# Designing a minibinder against a Pseudofrankia THEM4 thioesterase

The target was acyl-coenzyme A thioesterase THEM4, or possibly one domain of it, from an unclassified Pseudofrankia.

Target sequence: MCGGCQTAERCRLGIETEQLVDGGVVYTLTCPWESEGGPRVAHGGWTAGVLDEVVGHVPLLHGQLAVTGQLAVRFVKPVPVGWPLRATARLTGREGRRWHVEAELTLASTGALLAAAQAVLVARDVDHFARHEAWLAEQDQSARASGDQSAPDGREEERG

Starting binder: MVEFTVEFRSRALAEDAVRVLRRVFGVRVRLEIEGDPDSDDPDNIYYVIFEIPEDQELLLRMLVRRHYRGRPRLYRHRRHHQ

Computed backbone of the complex, before any changes:
């Protein structure tokens, strides 16, 4: 529910460290109790979210803005809540604007594979994101111009 | 070129940031310490300082957000035209 965890230092995904390694990135992390899906097992959505996070990190470390175009997750074993885990990602190929990244989630103590992902990250430039913001601003102006008095009521804070 | 500073409370994180930013942006990165540089005093503040082209600012912000979970303070400084 709470997106930024009230701007707290703690990551909602339970990620504790991020380390650049040759060819990729390594996270240390622990699935928080709040992300339990079954008895002491991580919700599959939490697992997918971690894998999306770690694959999306790779283009940034190569100096490239990118967005996730595709994420395929393979759930291999139950992911234990509260146990030290490791997530790794590496670049496996590039073709045009497509960055192919693979990731694994493993149990830190044994190295046992718990889940894996194959992803396609799509390279974007700064103009891509600027156009999205401009489009959003235009939609807000259109909504007000149409006389929509019931516009979503974050009345304390207007958003442009 | 625009100057940025990233602020850390952990020496380990600041030293990692120096290494990562040098690798990603190919720029000189310096570390300045407010406090006792010979200790890991919890009151120490570690400033990681560098310059990058302005069109790389979004990349920097997305990298810092994803690579450093503490969401360290990131300052953009007014550049001087020379």
């Amino acid at each position: 529910m709470c997106g930024g965890c009230q701007t707290a230092e703690r990551c909602r995904l339970g990620i504790e460290t991020e380390q650049l390694v040759d060819g990729g990135v390594v996270y240390t992390l622990t699935c928080p109790w709040e992300s339990e899906g079954g008895p002491r097992v991580a919700h599959g959505g939490w697992t997918a979210g971690v894998l999306d996070e770690v694959v999306g990190h790779v283009p940034l470390l190569h100096g490239q803005l990118a967005v996730t175009g595709q994420l395929a997750v393979r759930f291999v074993k139950p992911v234990p809540v509260g146990w030290p885990l490791r997530a790794t990602a590496r670049l496996t190929g590039r073709e045009g604007r497509r960055w192919h990244v693979e990731a694994e989630l493993t149990l830190a103590s044994t190295g046992a594979l718990l889940a894996a992902a194959q992803a396609v990250l799509v390279a974007r430039d700064v103009d891509h994101f600027a156009r999205h913001e401009a489009w959003l601003a235009e939609q807000d102006q259109s909504a007000r111009a149409s006389g929509d008095q019931s516009a979503p009521d974050g009345r304390e804070e207007e958003r442009g | 070129m625009v100057e940025f500073t990233v602020e850390f409370r952990s020496r380990a994180l600041a030293e990692d940031a120096v290494r990562v930013l040098r690798r990603v942006f190919g720029v000189r990165v310096r570390l300045e310490i407010e406090g006792d540089p010979d200790s890991d005093d919890p009151d120490n503040i570690y400033y990681v300082i560098f310059e990058i082209p302005e069109d790389q600012e979004l990349l920097l912000r997305m990298l810092v957000r994803r690579h450093y979970r503490g969401r360290p303070r990131l300052y953009r400084h007014r550049r001087h035209h020379q």

All structures and outcomes here were computed, and none was measured in an experiment.

Round 1. With L58F, predicted recognition of the target deteriorated. The binder's Leu58, in its second helix, had rested against the target's Leu65, Val126 and Phe129. With phenylalanine there, the complex could not be modelled reliably. A rigid ring may have suited this hydrophobic patch less well than leucine's smaller, branched side chain.

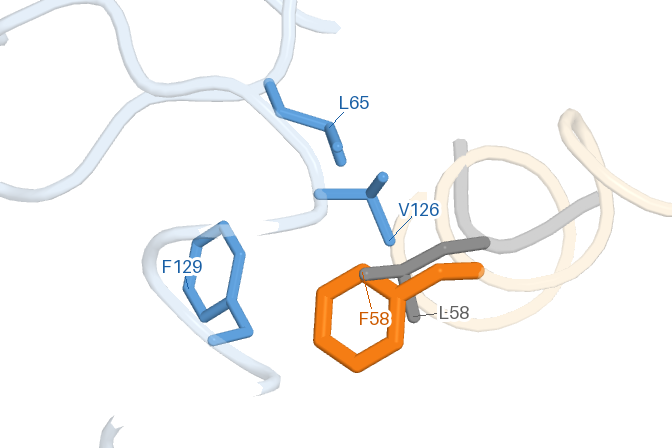
L58F beside the target's Leu65, Val126 and Phe129, with the old side chain gray, the new one orange and target residues blue. Each close-up shows one of several predicted models, with close polar atoms joined by dashes; some don't hold up in repeat predictions, and the text doesn't count them.

Round 2. In simulations, the L63F variant was predicted to bind less favorably than the running best. Leu63, further along the same helix, had leaned on the target's Leu60, and the variant found no dependable binding position. Both side chains are hydrophobic, so size or shape was the likelier problem.

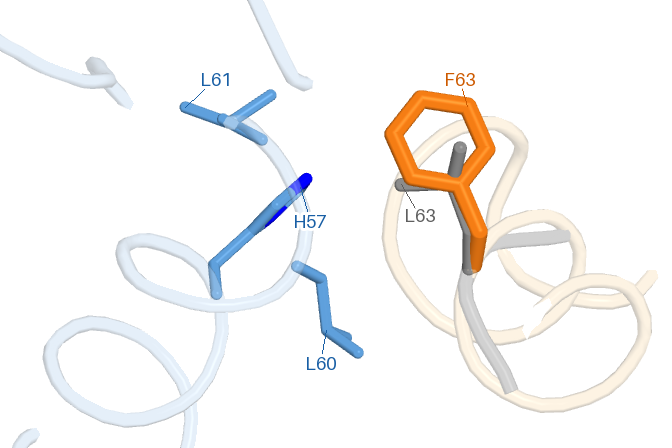
L63F with the target's His57, Leu60 and Leu61.

Round 3. A variant with D16I and R23V was built from the running best and was predicted to be a much weaker binder. In the binder's first helix, Asp16 had made no lasting contact, while Arg23 had lain against the target's Leu20. The variant's placement was uncertain. Both new residues branch close to the backbone, which can destabilize a helix, but their effects could not be separated.

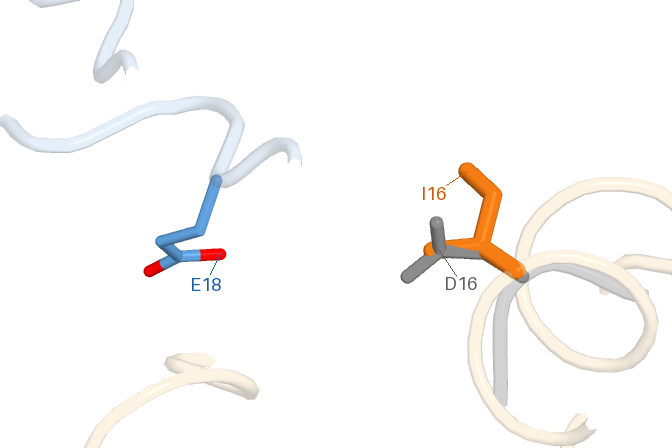
D16I near the target's Glu18, with the variant laid onto the earlier design's pose.

Round 4. R19E with P72Y was likely an improvement, and the pair became part of the running best. The binder's Arg19 had only grazed the target's Leu20, and neither Glu19 nor the loop's new Tyr72 held a contact. However, the binder's Arg71 gained a salt bridge to the target's Glu18. Removing the neighboring proline might have freed the loop to reach it, though neither mutation was tried alone.

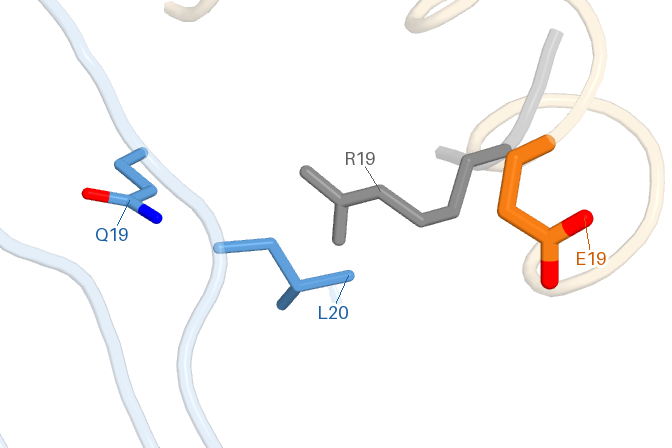
R19E near the target's Gln19 and Leu20.

Round 5. Modeling suggested that, upon L58W, the binder lost a great deal of affinity. Tryptophan met the same target residues as leucine had: Leu65, Val126 and Phe129. The contacts alone therefore did not explain the loss, but together with round 1 it suggested that aromatic bulk fitted poorly here.

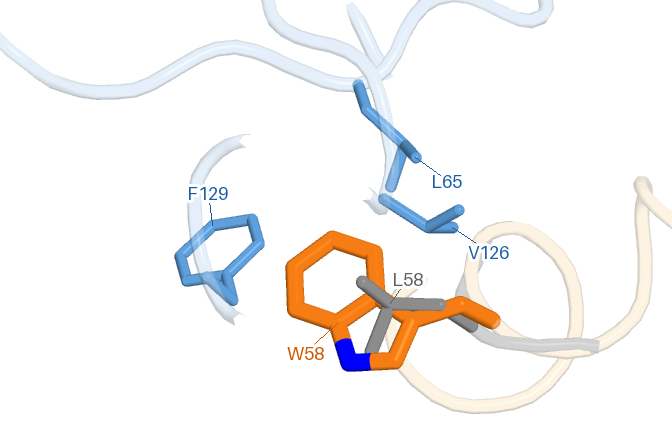
L58W against the target's Leu65, Val126 and Phe129.

Round 6. When M62W was made, predicted recognition continued essentially unaltered. The binder's Met62, in the second helix, had touched the target's Leu60 and Leu65. Tryptophan kept those partners and also reached Val67 and Phe129. There seemed to be room for a large ring, but filling it brought no clear benefit, and methionine stayed.

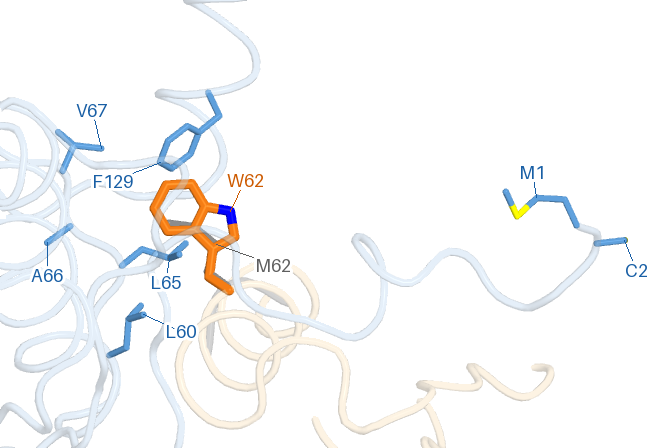
M62W among the target's Leu60, Leu65, Val67 and Phe129.

Round 7. In simulations, the variant combining R23K, L59F, H67R and R69K was predicted to bind far less favorably than the running best. Arg23 had contacted the target's Leu20, and Leu59 its Leu60, Gly63 and Leu65. The binder's His67 had hydrogen-bonded to the target's His57, while Arg69 had formed salt bridges with Glu18 and Glu53. No reliable complex emerged. Keeping the positive charges at 23 and 69 was not enough, though no single mutation could be blamed.

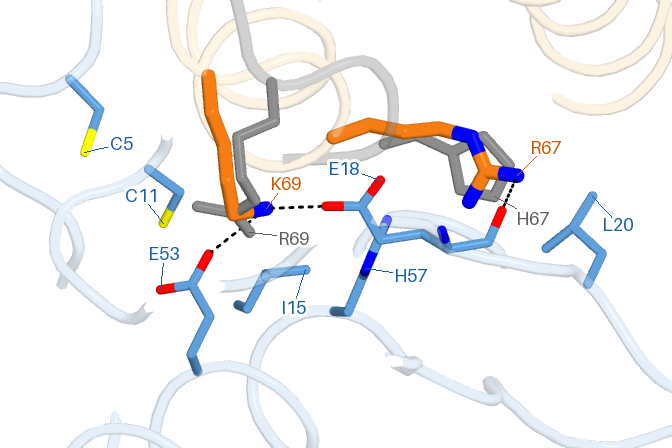
R69K and H67R with the target's Cys11, Ile15, Glu18, Leu20, Glu53 and His57.

Round 8. The R71K variant, built from the running best, was the stronger predicted binder and replaced it. Like arginine, this loop lysine hydrogen-bonded to the backbone of the target's Glu16 and paired with Glu18. The binder shifted, bringing its Arg73 near the target's like-charged Arg159. These contacts did not explain the gain, although the shorter side chain may have allowed a better overall fit.

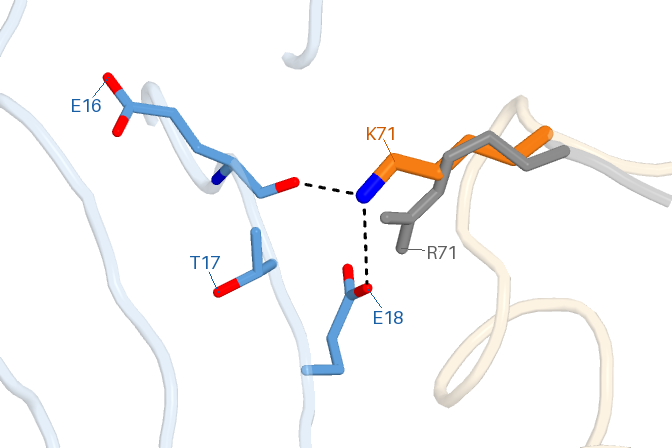
R71K beside the target's Glu16, Thr17 and Glu18.

Round 9. Together, V24I, L59M, R61A and M62Q were likely a setback. Ile24 still touched the target's Leu61, and Met59 added Gln64 to its neighbors. Ala61 gave up arginine's salt bridge to the target's Glu158, and Gln62 put a polar group against Leu60 and Leu65. The binder moved, and its Leu63 lost touch with the target's Leu61. Poorer hydrophobic packing was a plausible cause, but could not be traced to one mutation.

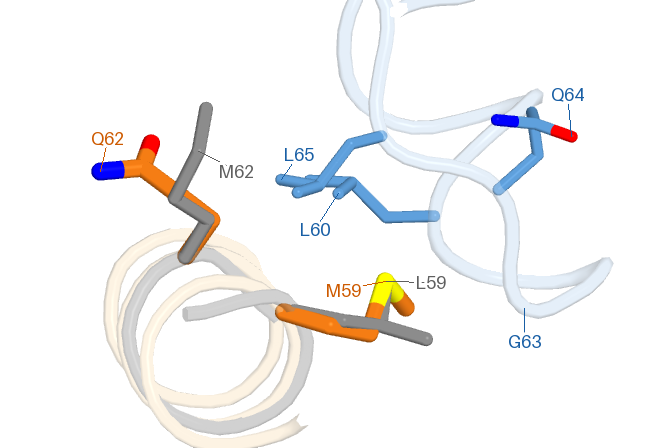
L59M and M62Q against the target's Leu60, Gly63, Gln64 and Leu65.

Round 10. Modeling suggested that, upon R61K and R78E, the binder retained about the same affinity, and neither mutation was kept. Lys61 did not maintain the salt bridge to the target's Glu158, and binder position 78 made no lasting contact with either charge. The bridge thus looked dispensable, although the simultaneous parting of the binder's Arg73 from the target's Arg159 could have offset its loss.

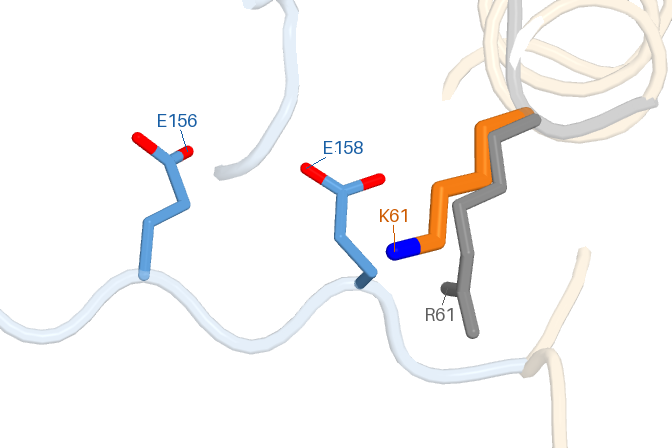
R61K near the target's Glu156 and Glu158.

Round 11. With V24S, predicted recognition deteriorated sharply. Val24, in the binder's first helix, had nestled against the target's Leu61. Serine instead hydrogen-bonded to that residue's backbone, and the binder shifted. The new bond apparently could not make up for the lost hydrophobic contact.

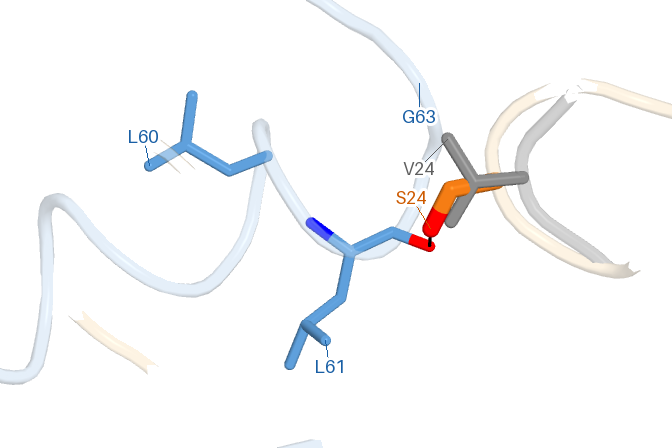
V24S beside the target's Leu60, Leu61 and Gly63.

Round 12. In simulations, the variant with H67F and R69I was predicted to bind far less favorably than the running best, and its position on the target was uncertain. Phenylalanine could not reproduce the hydrogen bond from the binder's His67 to the target's His57, nor could isoleucine replace Arg69's salt bridges to Glu18 and Glu53. Alongside round 7, this suggested that at least one of these positions needed its particular polar side chain.

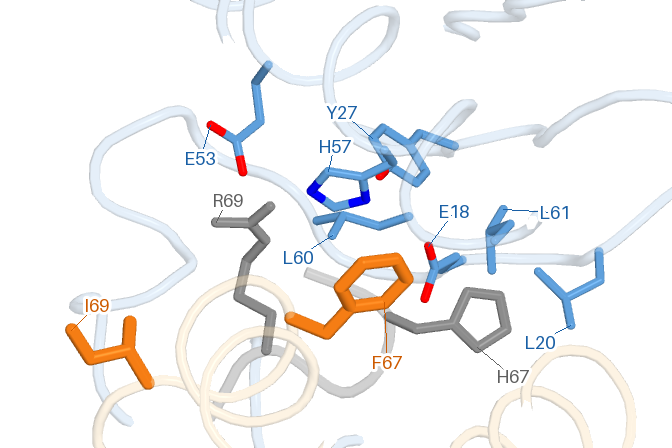
H67F and R69I with the target's Glu18, Leu20, Tyr27, Glu53 and His57.

Round 13. Built from the running best, the variant with D55V and G70Q was the stronger predicted binder and was carried forward. Val55 merely brushed the target's Val126, as aspartate had, but removed a charge from beside that hydrophobic residue. Where the binder's Gly70 had held no contact, glutamine reached the target's Cys5, Arg10 and Cys11 and hydrogen-bonded to Arg10's backbone. The binder's Arg69 also gained a hydrogen bond to Tyr27, while its Arg66 left Gly56. Either mutation could have contributed.

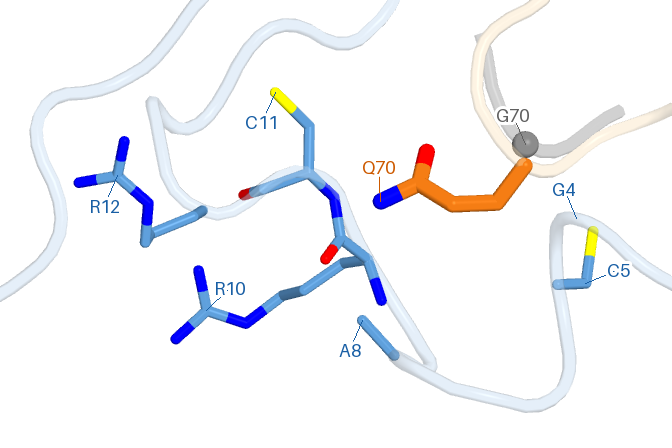
G70Q beside the target's Cys5, Ala8, Arg10 and Cys11.

Round 14. E15L with E51A was likely a wash, and the running best stood. Neither binder position, one in the first helix and one in the third strand, engaged the target before or after. Removing these outlying charges seemed to matter little.

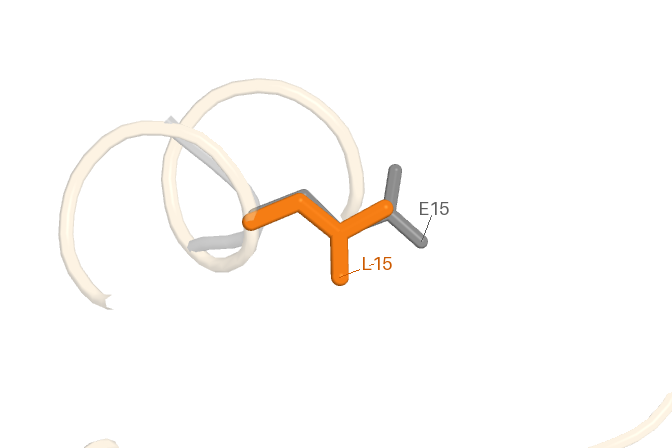
E15L, with no target residue close enough to be drawn.

Round 15. Modeling suggested that, upon L58F and R73Y, the binder lost affinity. Phe58 kept leucine's partners, and Tyr73 only skimmed the target's Arg159. Meanwhile, the binder's Leu59 lost contact with the target's Leu60, and its Leu63 with Leu61. The ring at 58 may have nudged the helix away, consistent with rounds 1 and 5, though R73Y could have played a part.

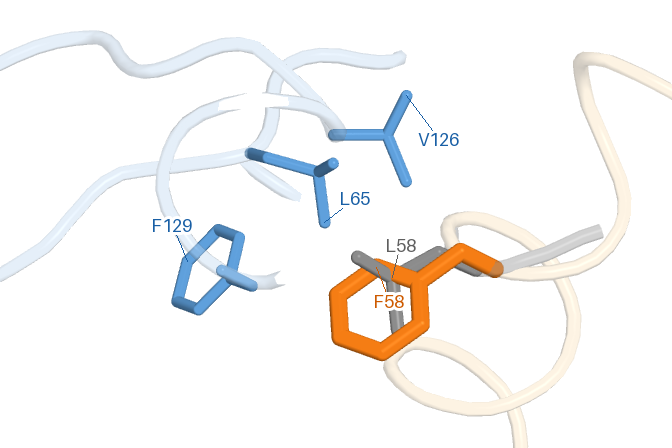
L58F against the target's Leu65, Val126 and Phe129.

Round 16. When E19F, D36N, D43G and R66K were made, predicted recognition improved, and all four were kept. Phe19 settled against the target's Leu20, where glutamate had made no lasting contact. Lys66, in the second helix, preserved arginine's salt bridge and backbone hydrogen bond to the target's Glu53, stayed against His57 and Leu60, and also touched Gly56. Binder loop positions 36 and 43 remained clear of the target. The new hydrophobic contact was a plausible contributor, but was not tested alone.

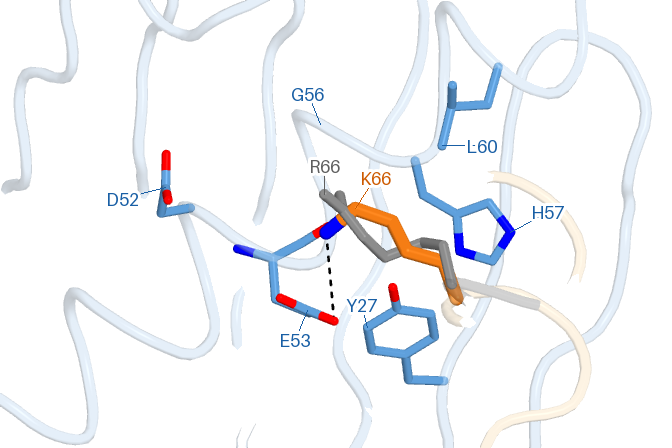
R66K with the target's Glu53, Gly56, His57 and Leu60.

The round 16 design was the best overall, with a confidently modelled interface and far better predicted binding than the start. It differed from the start by R19F, D36N, D43G, D55V, R66K, G70Q, R71K and P72Y.

Final binder: MVEFTVEFRSRALAEDAVFVLRRVFGVRVRLEIEGNPDSDDPGNIYYVIFEIPEVQELLLRMLVRKHYRQKYRLYRHRRHHQ

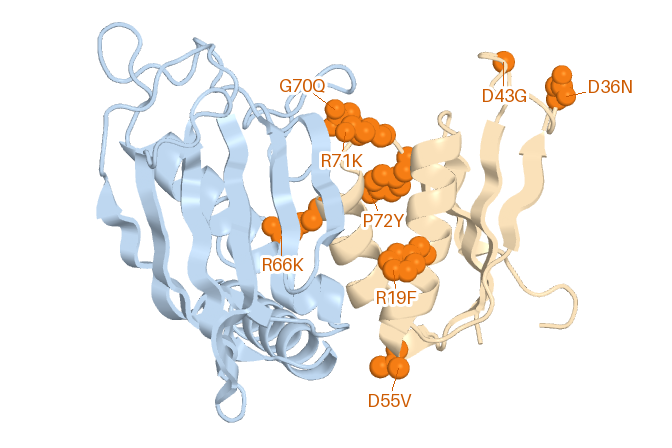
The final complex, with the target pale blue, the binder pale orange and side chains that differ from the start as orange spheres.

For this target, the predictions favored a binder that covered a hydrophobic surface and met the acidic patch beside it with positive charge. Leucines at binder positions 58, 59 and 63, together with Met62, covered the target's Leu60, Leu61, Leu65, Val126 and Phe129. At the edges, the binder's Phe19, Val24 and Val55 lay against the target's Leu20, Leu61 and Val126, respectively.

On the polar side, the favored binder residues were Lys66 for the target's Glu53, His67 for His57, Arg69 for Glu18, Glu53 and Tyr27, and Lys71 for Glu18 and the Glu16 backbone. Gln70 ended up against the target's Ala8, so its earlier hydrogen bond may not have been essential. Many of these preferences rested on combined mutations.

The predictions argued against aromatic rings at 58, phenylalanine at 63, serine at 24, and replacing His67 and Arg69 together. Tryptophan at 62 was tolerated, but its extra contacts brought no predicted gain.